A binder for this site on a thioredoxin-dependent peroxiredoxin from the Terrabacteria group faces a mixed chemical problem. Loops and a helix end present backbone groups, threonines and basic side chains, while a neighbouring pair of strands and their connecting turn set hydrophobic side chains among lysines. Covering such a surface displaces water from polar and nonpolar groups alike.

Target sequence: MARLEAGQVAPDFHVETTQGQVSLQDLLAKCDKGVVVYFYPRASTPGCTKEACDFRDSLPSLLGAGYQVIGISPDKTPALEKFRDKQGLAFPLGSDPEKTVLEAWGAWGEKKLYGKITRGVIRSTIVVGKDGHVMLAKYGVKATGHVARLRRDLGLD

Starting design, an 87-residue minibinder: GEEEEEYYEFADPEEELEDMAEQGDPKFYEIMESFLRRNPGARRIRRRMRRLLRSMRETDDRREMRRDLREFLRLLRRFERWLRRNQ

Backbone model:
Amino acid sequence: MARLEAGQVAPDFHVETTQGQVSLQDLLAKCDKGVVVYFYPRASTPGCTKEACDFRDSLPSLLGAGYQVIGISPDKTPALEKFRDKQGLAFPLGSDPEKTVLEAWGAWGEKKLYGKITRGVIRSTIVVGKDGHVMLAKYGVKATGHVARLRRDLGLD
Amino acid sequence: GEEEEEYYEFADPEEELEDMAEQGDPKFYEIMESFLRRNPGARRIRRRMRRLLRSMRETDDRREMRRDLREFLRLLRRFERWLRRNQ
């Protein structure tokens, strides 16, 4: 349940996605530099839609720079397929309804919102290098402007 | 840098509230009712916010809910500014 830090070996995962069953190892085998794994609370909500659309718009550039992208949420696959179709998303959307991956990656936990502690998905992005080690990890991010900030962190324009 | 703690504070809590409300998550109402109860004052603003919460909870119309949510968030920002000036 602890957040991941740069230098750590990233936990593996095997999840059903909008593109079939995908593992972290599958994505690492396809990348030249790394895999962007991002976690979001729920498909088709405004914040999650903004974030996914920004990843969609950056996807050709990220792929060209050597990065694969996967988004993971507790949604079941039918909701993710609807989200993909409605927003034209070309990267896999992973389903984690048991929260196994969310917990292993520190993306499920207690959050403070207007003075109240509640439990849920922590919006986060972790980039795993081709060697399987975390390159960077950002937790509790805001959806708006996130991809632009991530691109700067990765040394892209 | 994010602090290492048992819980997370979000950079933009309005994004989180908007997502919760869109999901129909009852935590949205629990959080907002608790916040309003804990912060007395500005009675007219709080009364308007509570009316919007009731309207959002009762409607099956997504467009109406989103319109009410937008107005609720606008009032929330005004209420927070008021709190800062009066505390």

None of these binders has been made or assayed; all structures and binding effects are predictions. Each variant is built on the template, meaning the best design so far, and compared with it.

## Variant 1: E18V+I31P

The predicted affinity conferred by E18V+I31P trails that of the template. In binder helix 1, valine keeps the glutamate's contact with target P46. In helix 2, I31 rests against target L113 and K116, but proline reaches only K116, and binder E16 also loses L113. Proline may disturb the helix, although the two mutations cannot be judged separately.

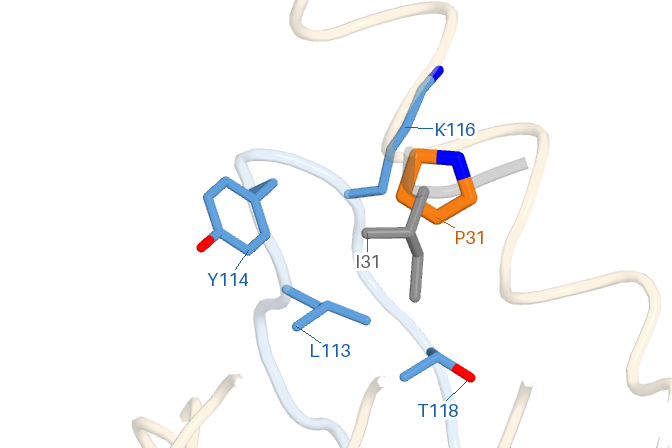
I31P near target L113, Y114, K116 and T118, with the old side chain gray, the new one orange and target residues blue. These views use one predicted model apiece and draw its polar contacts as dashes; the text follows the consensus of the predictions, so the two can differ.

## Variant 2: E2D

Against the template, the E2D variant ties on predicted affinity. Neither acid makes lasting contact with the target from this end of the binder's N-terminal loop.

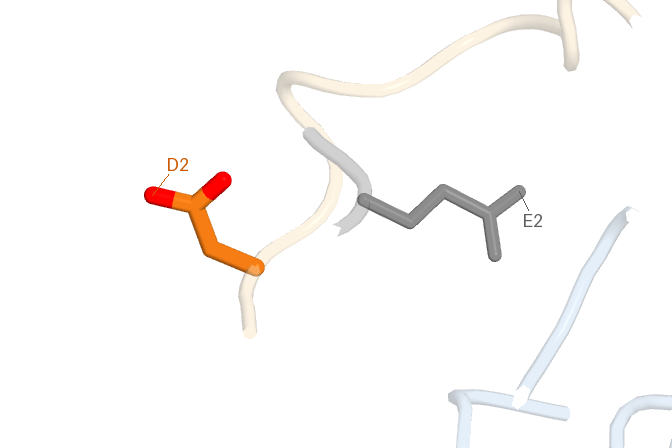
E2D, with the old binder laid onto the new pose and no target residue close enough to draw.

## Variant 3: E4Q+F10N

Consider E4Q+F10N, which tends to leave modelled binding alone. Binder loop position 4 has no stable contact in either form. F10 lies against target K111 and G140, whereas asparagine only grazes target K112, suggesting that the ring is dispensable.

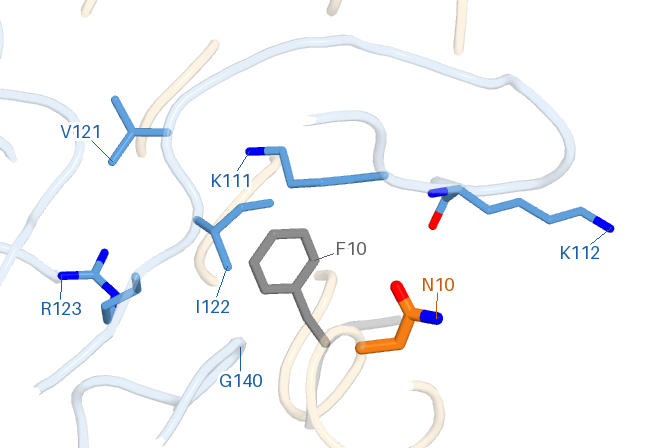
F10N near target K111, K112, I122 and G140.

## Variant 4: K27L

The computed affinity with K27L roughly equals the template's. This helix 2 position trades a hydrogen bond to target T118 for packing against it. Binder M20 also replaces L17 against target L113, and binder E22 loses target T45, so gains and losses may cancel.

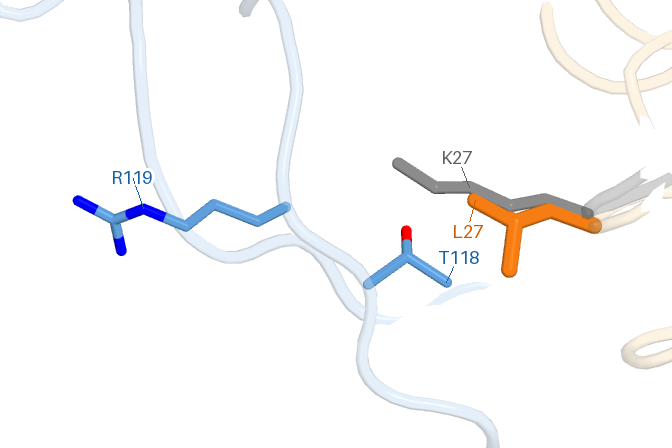
K27L beside target T118 and R119.

## Variant 5: E4V

The E4V variant ties with the template on expected affinity. Neither glutamate nor valine settles on the target from this loop position, so the added hydrophobicity finds no partner there.

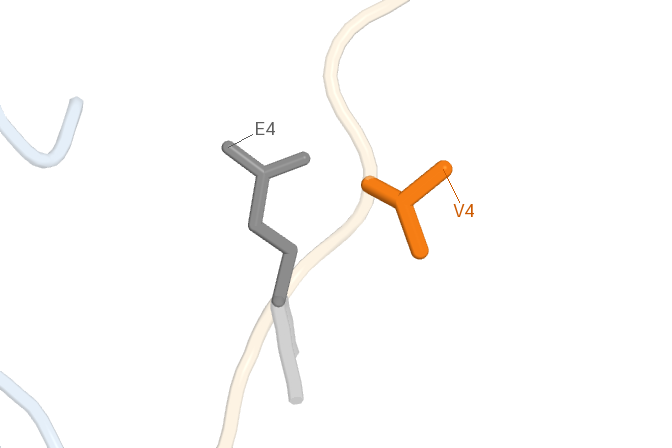
E4V, with the old binder overlaid on the new pose and no target residue within drawing range.

## Variant 6: Y8K+S34E

Consider Y8K+S34E, which leaves predicted binding about where it is. In the binder's loop, Y8 touches target R3, I122 and Y139 and pairs its backbone with target E110 and K112. Lysine retains only the R3 contact and the K112 pairing. In helix 2, S34E removes a glancing contact with target K116, and binder L17, M20 and E22 change contacts as they do with K27L. The contacts do not explain why these losses cost so little.

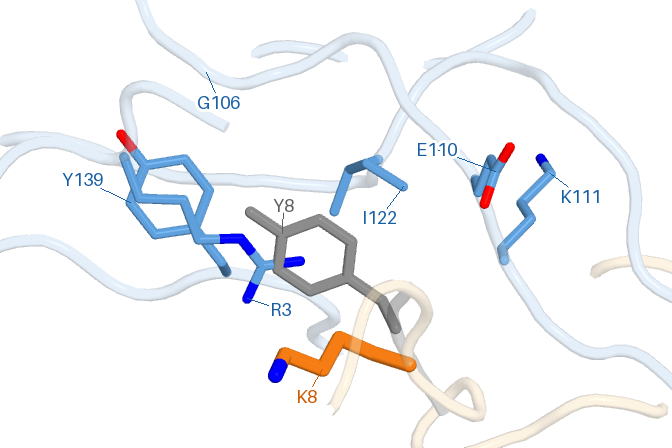
Y8K near target R3, E110, I122 and Y139.

## Variant 7: E15Y

The modelled affinity conferred by E15Y falls below the template's. From helix 1, E15 fits against target K142 and A143 and hydrogen-bonds to the A143 and T144 backbone and the T144 side chain. Tyrosine gives up this network and lies against target T45.

The pose shifts, and binder F10 and M20 gain contacts. However, binder Y8 loses its backbone bond to target E110, D12 leaves target K142, and E16 loses its salt bridge to target K111. The carboxylate at position 15 probably helps hold the whole binder in register.

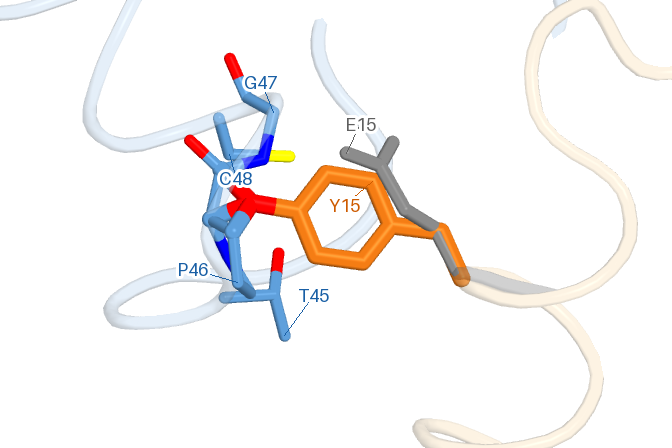
E15Y near target T45, P46, G47 and C48, with the old binder laid onto the new pose.

## Variant 8: R62S

Against the template, the R62S variant comes out even on predicted affinity. Neither side chain engages the target consistently from helix 4, which may be why removing the charge matters little.

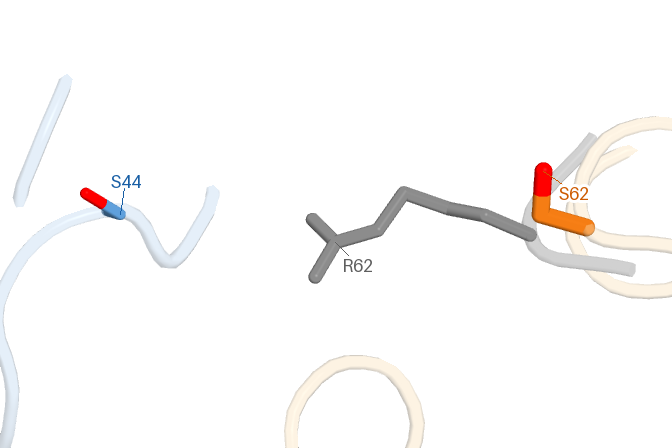
R62S with target S44.

## Variant 9: L17I

Consider L17I, which tends to improve computed binding. In helix 1, leucine touches target L113 and Y114, while isoleucine touches only Y114. Binder M20 takes up the L113 contact, and binder E80 loses Y114. Moving the side chain's branch may improve the fit around this hydrophobic pair. M20 also reaches L113 in variants that bring no benefit, so that contact alone is no explanation. L17I is carried into the template.

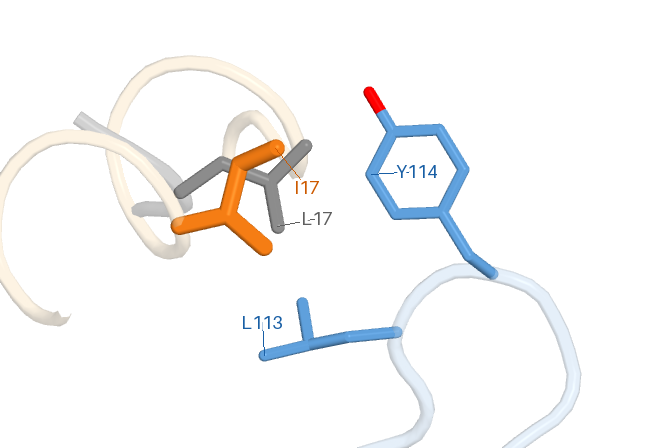
L17I beside target L113 and Y114.

## Variant 10: Q23A

The predicted affinity conferred by Q23A exceeds that of the L17I template. There, Q23 in helix 1 both touches and hydrogen-bonds to target R42. Alanine keeps only the packing, but new hydrogen bonds run from binder D19 to the backbone of target C48 and from binder K27 to that of target R119. A shorter side chain may let the helices seat better. Q23A joins L17I in the template.

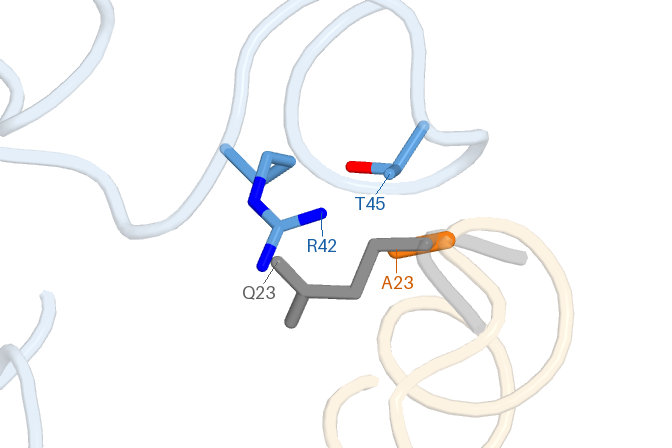
Q23A beside target R42 and T45.

## Variant 11: E9Y

The E9Y variant ties with the template on modelled affinity. In the binder's loop, E9 lies along target K112 and forms a salt bridge with it. Tyrosine preserves just the packing, so either the ion pair is worth little or the ring compensates.

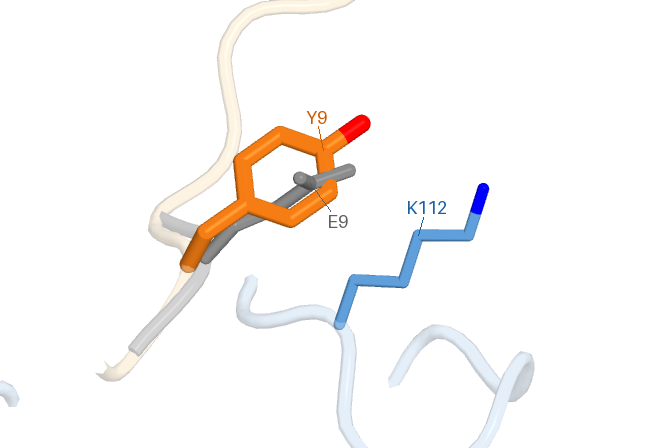
E9Y beside target K112.

## Variant 12: E5A

Consider E5A, which is expected to leave binding much the same. Like binder positions 2 and 4, this loop position has no persistent target contact before or after mutation.

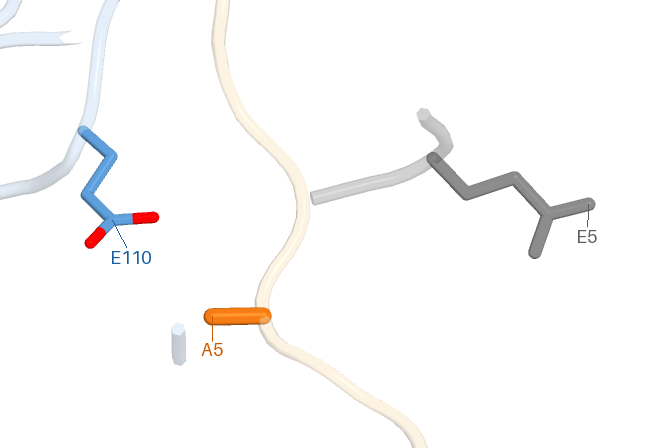
E5A near target E110, with the old binder overlaid on the new pose.

## Variant 13: D19T

The computed affinity with D19T trails the template's. From helix 1, D19 touches target T45, accepts hydrogen bonds from the backbone of target G47 and C48, and forms a salt bridge with target R123. Threonine merely rests against target P41 and T45, and binder F10 loses target L113. Backbone amides at the start of a helix, with an arginine alongside, make a natural anion site that a neutral hydroxyl probably cannot satisfy.

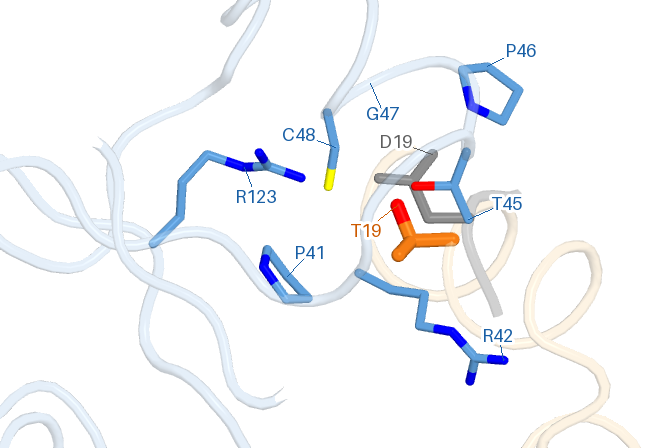
D19T among target P41, T45, G47, C48 and R123.

## Variant 14: E15L

Against the template, the E15L variant loses on predicted affinity. Leucine meets target P46 and G47, but the hydrogen bonds to target A143 and T144 disappear, as does the salt bridge from binder E16 to target K111. Aromatic and aliphatic replacements share these losses, suggesting that packing cannot stand in for this glutamate's polar network.

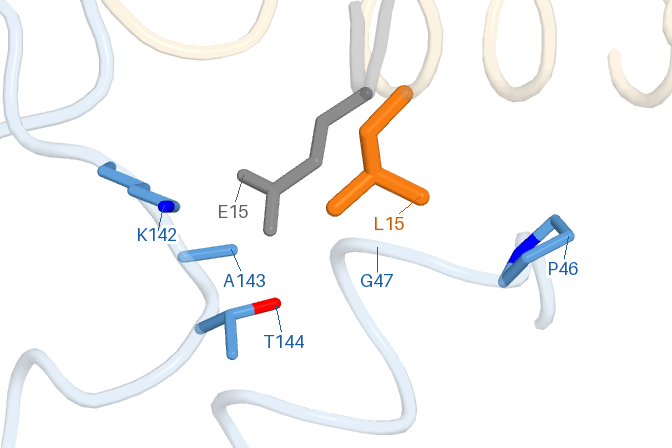
E15L among target P46, G47, K142, A143 and T144.

## Variant 15: F10V+E22M

Consider F10V+E22M, which tends to improve modelled binding. In the loop, valine keeps the phenylalanine's contacts with target K111 and L113 but releases target G140, which now forms a backbone hydrogen bond with binder A11. In helix 1, methionine replaces glutamate against target P46, a plausible match for that nonpolar ring.

Binder Y7 gains target K111, and binder Y8 trades hydrogen bonds with target R3 and K112 for one to the backbone of target G106. Binder E16 loses a salt bridge to target R123. The smaller valine may let the loop approach more closely, but neither mutation is tried alone, so neither can take the credit. Both enter the template.

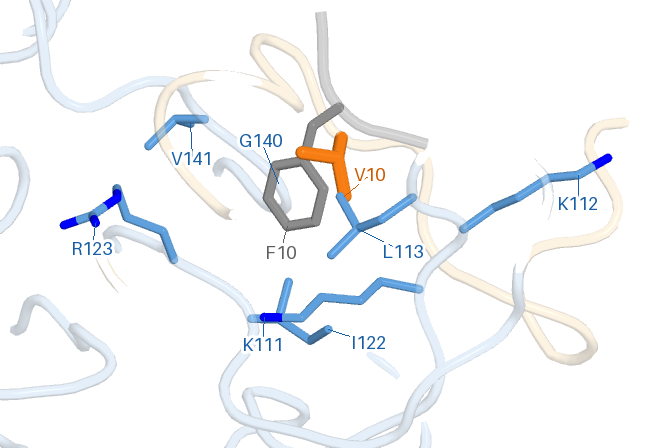
F10V near target K111, L113, G140 and V141.

## Variant 16: A23D

The predicted affinity conferred by A23D about equals that of the template. Aspartate keeps the alanine's contact with target R42 and adds a salt bridge, whose benefit may be offset by the cost of desolvating the charges. The template retains alanine.

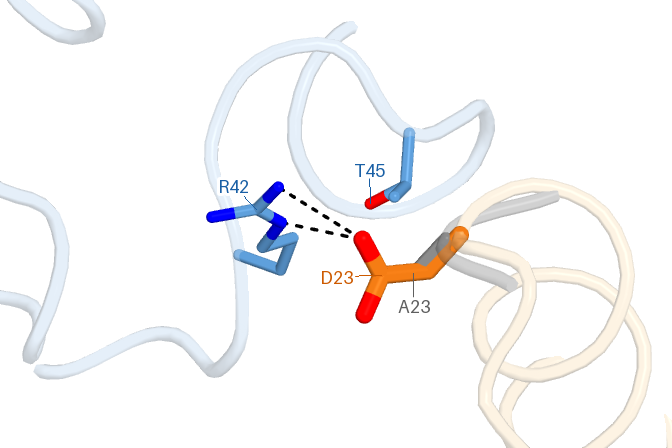
A23D beside target R42 and T45.

## What this target wants

The best design carries F10V+L17I+E22M+Q23A. It is predicted to bind far better than the start, and its interface is modelled with confidence.

Final sequence: GEEEEEYYEVADPEEEIEDMAMAGDPKFYEIMESFLRRNPGARRIRRRMRRLLRSMRETDDRREMRRDLREFLRLLRRFERWLRRNQ

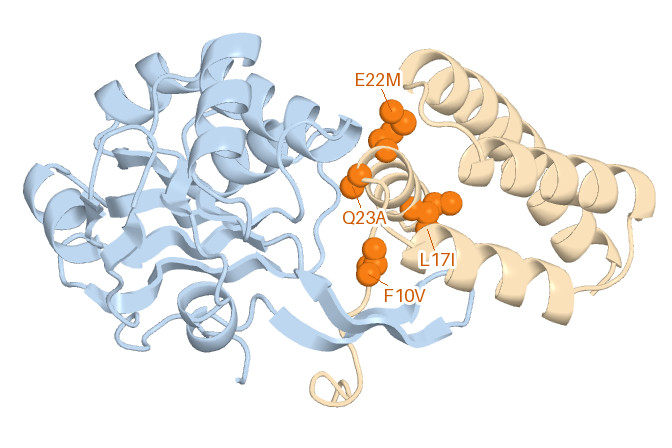
The final complex, with the target pale blue, the binder pale orange and side chains that differ from the start as orange spheres.

The predictions favor two carboxylate anchors on binder helix 1: E15 for target A143 and T144, and D19 for the target's G47 backbone and R123. They also favor a hydrophobic surround for target L113 and Y114, with isoleucine preferred to leucine at binder position 17. Binder P13, M20, I31, M32, F35 and L76 contribute to it, though none is varied alone.

Short side chains, alanine or aspartate, suit binder position 23, and valine at 10 is favored together with methionine at 22. The binder's loop adds backbone hydrogen bonds through Y8 and A11, while positions 2, 4, 5, 9, 27 and 62 tolerate the mutations tried.

The predictions argue against replacing either anchor with an uncharged residue and, less certainly, against proline in helix 2. They favor placing acids where the target's backbone can hydrogen-bond to them, and show little return from a salt bridge alone at target R42 or K112.